# Substitution analysis of a nanobody designed against a PTS IIB subunit

The target was the lactose/cellobiose-specific IIB subunit of a phosphotransferase system (PTS) from Bacillales.

Target sequence: MKILVVCGNGLGSSFMMALTVKKALTELGKEAEVTHTDLSTATAEQADLYIGAGDIMDQLDDGMRKIVRIVNMMSISEIKSKLAPLL

Starting nanobody, numbered sequentially rather than by an antibody scheme: QVQLQESGGGSVQAGGSLTLSCAASGYVYYMSFLGWFRQAPGKENEGVAAIDLATNDATYADSVKGRFTISRDNAKDTVYLRMNSLKPEDTAIYYCASFQILEIHDMMYSYWGQGTQVTVSS

Predicted complex (target, then binder):
Amino acid sequence: MKILVVCGNGLGSSFMMALTVKKALTELGKEAEVTHTDLSTATAEQADLYIGAGDIMDQLDDGMRKIVRIVNMMSISEIKSKLAPLL
Amino acid sequence: QVQLQESGGGSVQAGGSLTLSCAASGYVYYMSFLGWFRQAPGKENEGVAAIDLATNDATYADSVKGRFTISRDNAKDTVYLRMNSLKPEDTAIYYCASFQILEIHDMMYSYWGQGTQVTVSS
């Protein structure tokens, strides 16, 4: 399973989101390939899940991608709760 | 409180190497990650590499994978960034940073060093 963390700008914020997602997977006892990128690269990249802020995810949501919208990307509890049913 | 001090920055020619050090003190054992961020002139801060202090798993920015290696001292008080095959676009102020992710408070806390300049000339 490949999870793509997407931020609309700044590689620092997508990097931080990826760290939080990786920590969430570890706490759930699950494994996945986690990568992070900006929005422009994400539109051309294939992944099993796309995770990010709602406004970024709206730009990726074409009806075929599996989208996970996070309100607070620094909230490990939100990330765990939204990822757990999909793993 | 965590205190972070970077060292090892400097000037090198393209293709050269540098190793940065980050000396961490204070409540480091309660932190989730320790790593490196950089800020180039006119650009936003970007993550470079981080190590999970519980698992030792490393995360790298795509732009540095295969060229940079993060490691830490077995005593867990120093983290290193070995930078090989340096390019002019690697020129930046490099900051050591530490993060604590607290599920019970649903918060992330960050601590930052003062930064060390790395300059790569073509």

All structures and binding outcomes below are computational estimates, and none was measured.

(1) S32Q+A50Q+D52E was predicted to bind far more weakly than its parent, the starting nanobody. In the parent, Ala50 of CDR2 rested against target Phe15 and Leu19, while Ser32 of CDR1 and Asp52 of CDR2 only grazed target Lys23. The mutant could not be placed reliably on the target. A long, polar glutamine may have fitted poorly between the two hydrophobic helix residues, but the three substitutions were not separated.

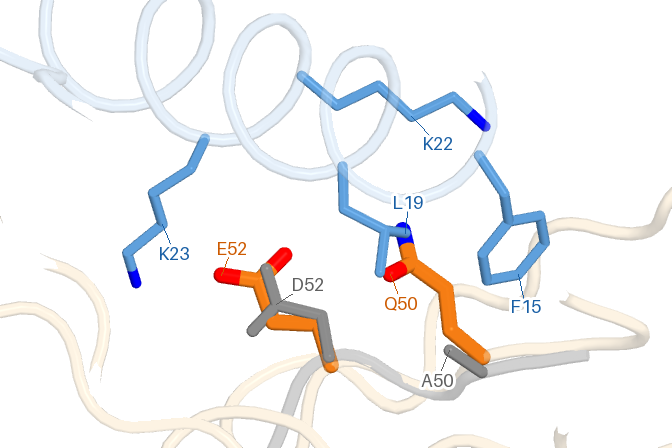
A50Q and D52E overlaid on the parent's pose near target Phe15, Leu19, Lys22 and Lys23, with old side chains in gray, new ones in orange and target residues in blue. Each close-up shows one of several predicted models, with close polar atoms joined by dashes; the description keeps to bonds found in a majority of the models.

(2) The calculation strongly disfavored E103R+D106G, both in CDR3. The parent's Glu103 had touched target Ile76 and formed a salt bridge with Lys80, although it also lay near the like charge of Glu27. Its Asp106 had hydrogen-bonded to target Ser75 and Ser77, including the Ser77 backbone. No dependable binding mode emerged for the mutant. Charge reversal and the removal of a hydrogen-bonding side chain could each have loosened the loop.

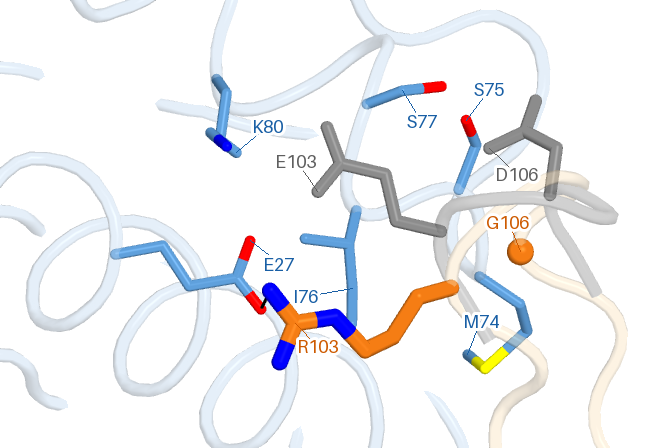
E103R and D106G with target Glu27, Ser75, Ile76, Ser77 and Lys80.

(3) For F33Y+F99V+E103A, predicted affinity was much lower. In the parent, Phe33 of CDR1 lay against target Leu19 and Lys23, Phe99 of CDR3 covered target Met16, and Glu103 paired with target Lys80. Valine offered less hydrophobic surface and alanine could not form a salt bridge, whereas tyrosine kept the aromatic ring and added a hydroxyl. The mutant's position on the target was uncertain, so the loss could not be traced to any one site.

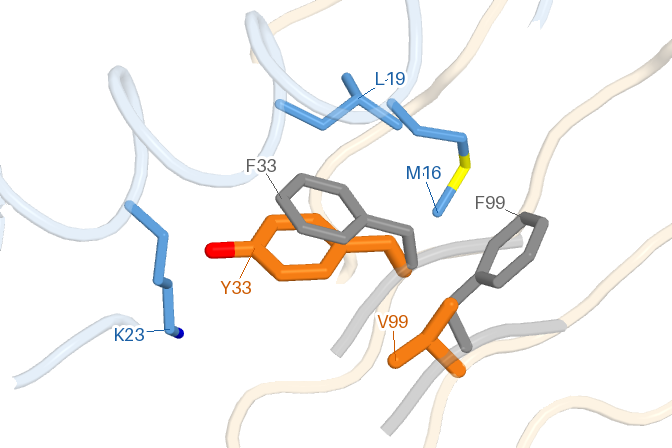
F33Y and F99V overlaid on the parent's pose near target Met16, Leu19 and Lys23.

(4) F99Y+D106G weakened the modelled interaction. It added a hydroxyl to the ring that had contacted target Met16 and removed the carboxylate that had bonded to target Ser75 and Ser77. Again, no reliable complex was obtained. Sharing D106G with mutant 2 pointed toward a role for Asp106, though the cost of placing a polar group near methionine was also a possible cause.

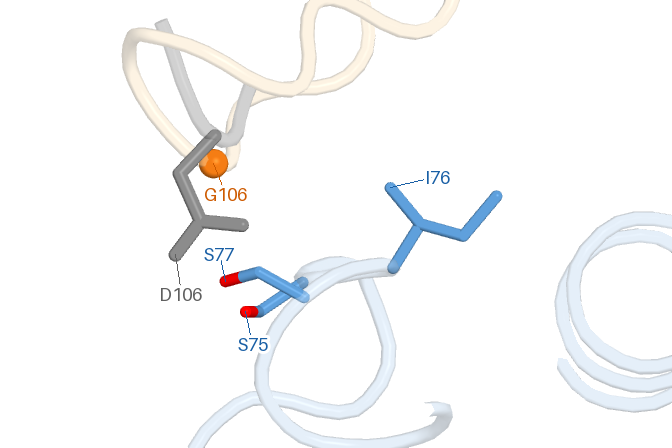
D106G overlaid on the parent's pose beside target Ser75, Ile76 and Ser77.

(5) F33G+A50S+D57M was predicted to bind much more weakly. Glycine removed the ring that had met target Leu19 and Lys23, and serine brought a hydroxyl to the contact with target Phe15 and Leu19. Asp57 of CDR2 had made only marginal contact with target Lys22. The mutant had no well-defined placement, plausibly because two nonpolar contacts with the same helix were disturbed at once.

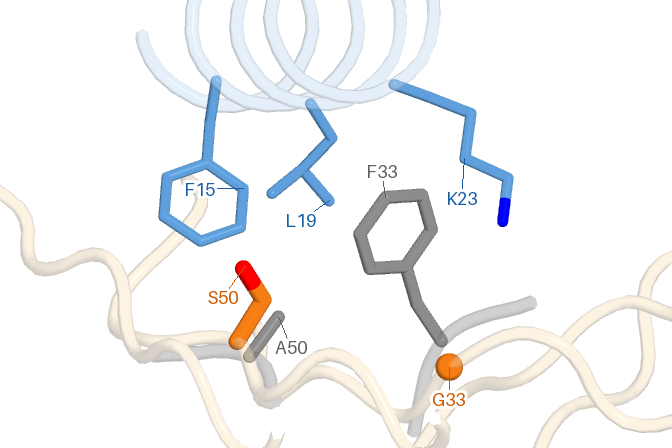
F33G and A50S overlaid on the parent's pose near target Phe15, Leu19 and Lys23.

(6) S32D was predicted to bind more tightly. Where Ser32 had scarcely reached target Lys23, Asp32 lay against it and formed a salt bridge. In CDR3, Glu103 gained contact with target Ser77, and the backbone of Asp106 gained a hydrogen bond to target Asn72. The benefit of this single substitution was most simply explained by charge complementarity with the lysine. The mutant became the parent, and its model also showed salt bridges from Asp52 to target Lys23 and from Asp57 to target Lys22.

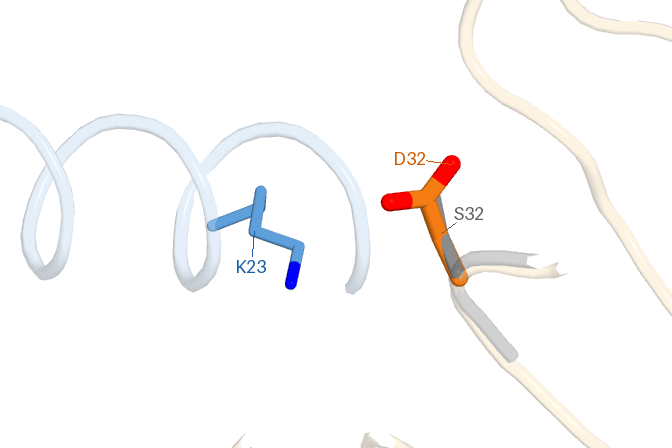
S32D beside target Lys23.

(7) D57A+E103R left predicted affinity essentially unchanged. Ala57 lost the salt bridge with target Lys22 and had no persistent partner. Arg103 gave up target Ile76, Ser77 and Lys80, but replaced the potential repulsion from Glu27 with a salt bridge. Binder Met108 also gained contact with target Met16. Gains and losses may have cancelled, and the tolerance of arginine here suggested that it alone did not explain mutant 2. The S32D parent was retained.

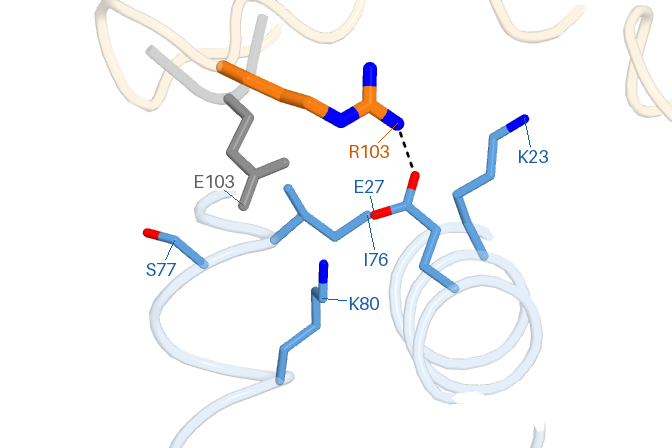
E103R with target Lys23, Glu27, Ile76, Ser77 and Lys80.

(8) With D106I, the modelled interaction became weaker. Ile106 touched target Asn72 and Ser75 but made none of the aspartate's hydrogen bonds to Asn72, Ser75 or Ser77. Binder Glu103 picked up hydrogen bonds to target Ser77 and the Ile76 backbone, and no longer lay near Glu27. However, Ile101 of CDR3 lost contact with target Lys23, and framework Asn45 lost its backbone hydrogen bond to target Gly12. Nonpolar contact appeared to be a poor replacement for a carboxylate among these serines.

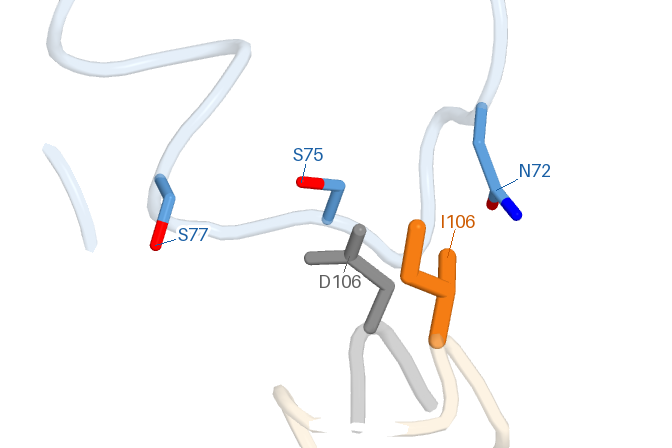
D106I with target Asn72, Ser75 and Ser77.

(9) I101K+E103S+M108V, all in CDR3, was heavily disfavored by the calculation. In the parent, Ile101 spanned target Lys23 and Ile76, Glu103 paired with target Lys80, and Met108 touched target Thr20 and Met74. The mutant could not be positioned with confidence. Lysine would have brought a positive charge close to target Lys23, serine could not maintain the salt bridge, and valine had less reach than methionine. Any of these could have contributed.

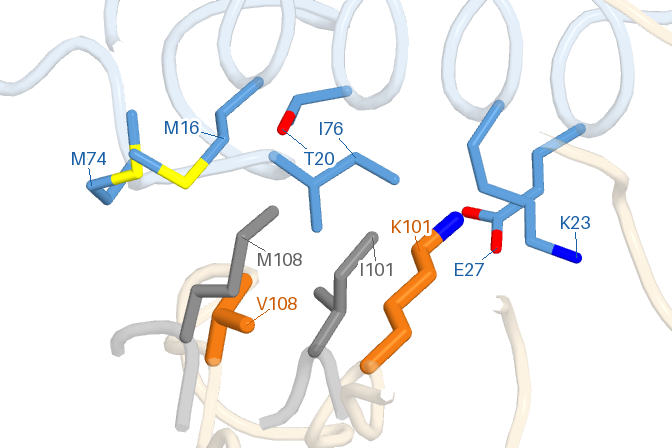
I101K and M108V overlaid on the parent's pose near target Met16, Thr20, Lys23, Met74 and Ile76.

(10) Predicted affinity fell sharply with D52V+I101E. Val52 exchanged the salt bridge with target Lys23 for simple contact with Lys22. Glu101 still touched target Ile76 but lost Lys23, forming no ion pair despite their opposite charges. Binder Thr55 and Asp57 gained contacts with target Thr26 and Lys22, respectively, while Glu103 lost Ile76 and Ser77 and the bond between Asn45 and target Gly12 disappeared. With mutant 9, this suggested that position 101 suited a nonpolar residue better than either charge, although neither mutant isolated it.

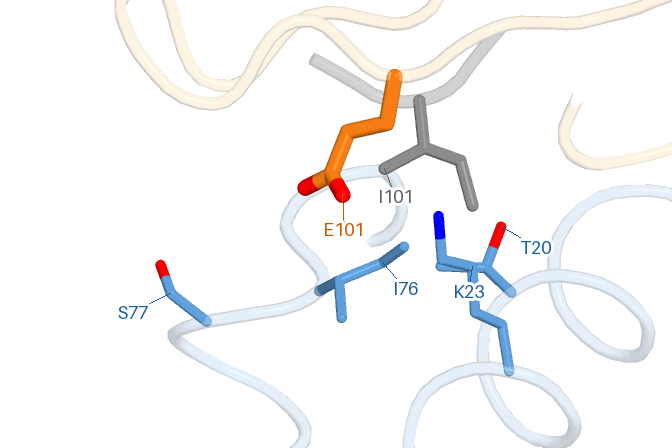
I101E with target Thr20, Lys23, Ile76 and Ser77.

(11) D106V was predicted to bind more weakly. Val106 kept only a contact with target Asn72, and the aspartate's hydrogen bonds were all lost. Binder Glu103 engaged target Ser75 and the backbones of Ile76 and Ser77, leaving the vicinity of Glu27 but breaking its salt bridge with Lys80. Ile101 again lost target Lys23. As in mutant 8, the glutamate seemed to take over part of the polar site without making up for Asp106.

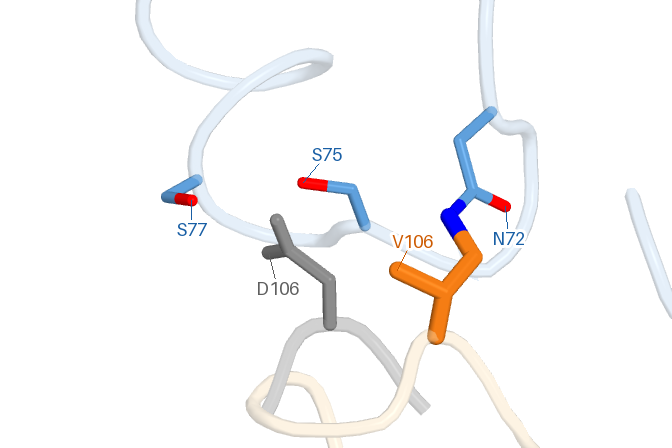
D106V with target Asn72, Ser75 and Ser77.

(12) The calculation favored A58L+T59Y+F99I. In CDR2, Thr59 had touched target Phe15, Leu19 and Lys22 and hydrogen-bonded to the lysine. Tyr59 kept the three contacts, though not that bond, and extended to Ala18, Thr35 and His36, bonding to both the side chain and backbone of His36. Leu58 only brushed target Lys22, without the backbone hydrogen bond made by Ala58, and Ile99 remained on target Met16. Binder Met108 and Trp112 also reached Met16, and Ile101 reached target Thr20, while the Asp52 salt bridge and the Asp106 bond to target Asn72 were lost. Tyrosine's span from the helix to the adjacent strand was the likeliest source of the gain, but it was not tested alone. All three substitutions passed into the new parent.

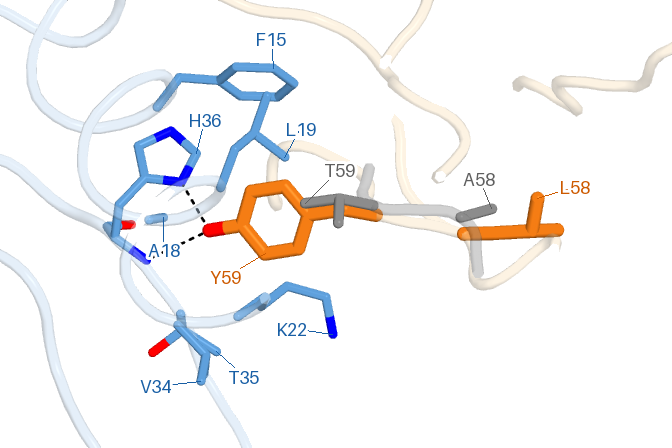
A58L and T59Y with target Phe15, Ala18, Leu19, Lys22, Thr35 and His36.

(13) F33Y+I99F raised predicted affinity further. Tyr33 kept the contact with target Leu19 and, in place of lying against Lys23, hydrogen-bonded to the backbone of both residues. The restored Phe99 reached target Leu19 as well as Met16. Binder Asp106 regained its bond to target Asn72, and Trp112 lost Met16. Either the hydroxyl or the larger side chain at 99 could have helped. The result also suggested that Tyr33 had not by itself caused the loss in mutant 3, although the parents differed. This mutant became the parent.

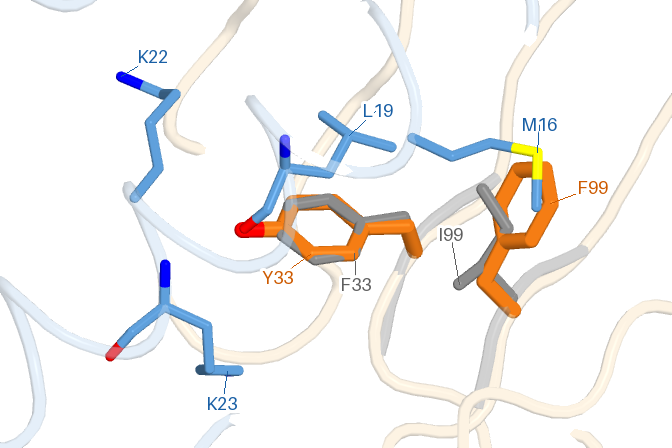
F33Y and I99F with target Met16, Leu19, Lys22 and Lys23.

(14) T55D made no appreciable difference to the modelled interaction. Thr55, in CDR2, had only skimmed target Thr26, and Asp55 found no lasting partner. The hydrogen bonds from Tyr33 to target Lys23 and from Asp106 to target Asn72 disappeared without evident cost. Unlike Asp32, this added carboxylate paired with no lysine, which probably explained the lack of benefit. The substitution was not kept.

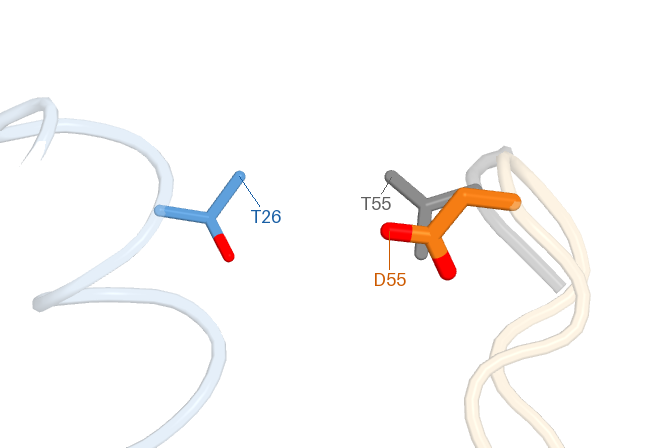
T55D beside target Thr26.

(15) Y33I+Y59T was predicted to bind far more weakly. Ile33 still touched target Leu19 but could not hydrogen-bond to the helix backbone. Thr59 retained target Phe15 and Leu19 and bonded to Lys22, but no longer reached Ala18, Thr35 or His36. Binder Leu58 and Asp106 gained interactions with target Lys22 and Ser77, respectively, whereas Glu103 lost Ile76, Ser77 and its salt bridge with Lys80. The result supported the value of the two tyrosines together without showing which mattered more.

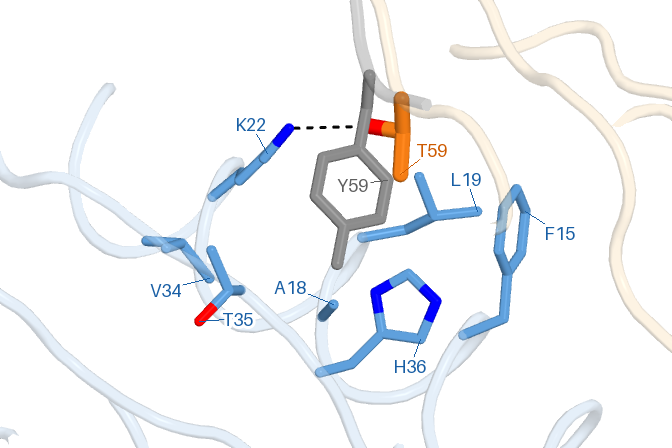
Y59T with target Phe15, Ala18, Leu19, Lys22, Thr35 and His36.

(16) A50I+D106Y made the modelled interaction much weaker. Both sites received bulkier side chains, one against target Phe15 and Leu19 and the other where aspartate had bonded to target Asn72, Ser75 and Ser77. No trustworthy arrangement of the complex was found. Loss of Asp106 was consistent with mutants 8 and 11, and crowding at position 50 may have added to it. The parent was retained.

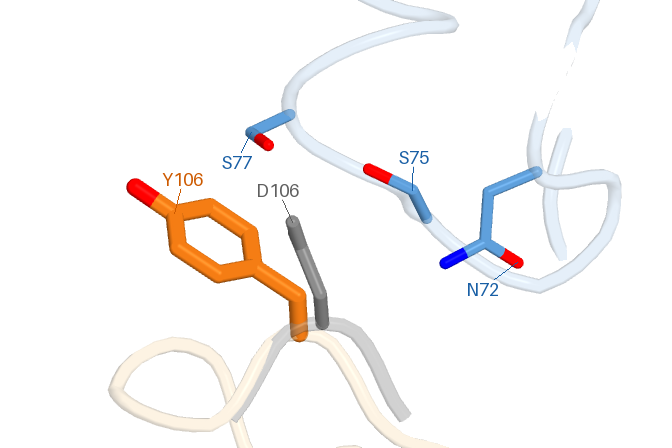
D106Y overlaid on the parent's pose near target Asn72, Ser75 and Ser77.

The best design overall was mutant 13, which differed from the starting nanobody by S32D+F33Y+A58L+T59Y. Its interface was modelled with confidence, and it was predicted to bind far more tightly than the start.

Final sequence: QVQLQESGGGSVQAGGSLTLSCAASGYVYYMDYLGWFRQAPGKENEGVAAIDLATNDLYYADSVKGRFTISRDNAKDTVYLRMNSLKPEDTAIYYCASFQILEIHDMMYSYWGQGTQVTVSS

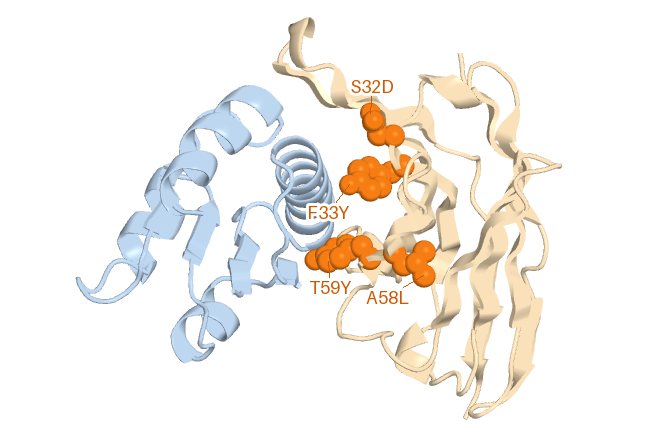
The final complex, with the target in pale blue, the nanobody in pale orange and side chains that differ from the start as orange spheres.

Taken together, the predictions favored a binder that covered the hydrophobic helix face formed by target Phe15, Met16 and Leu19. Binder Phe37, Ala50 and Phe99 did this, while Ile101 and Met108 extended the nonpolar contact to target Ile76 and Met74. Tyrosines at 33 and 59 combined ring contact with hydrogen bonds to the target's helix backbone and His36, respectively. Framework Asn45 and Glu46, which met target Gly12 and Leu11, were never varied, nor was Phe37.

Around this core, the calculation favored well-placed carboxylates. The clearest cases, both supported by single substitutions, were Asp32 opposite target Lys23 and Asp106 at target Ser75 and Ser77. Asp52 and Asp57 also paired with target Lys23 and Lys22. Position 103, between target Glu27 and Lys80, appeared able to use either charge, and an unpaired aspartate at 55 added nothing.

The predictions argued most directly against replacing Asp106 with a hydrophobic residue. They also disfavored every mutant that replaced Ala50, charged position 101 or removed the ring at 33, although those changes were only tested in combination with others.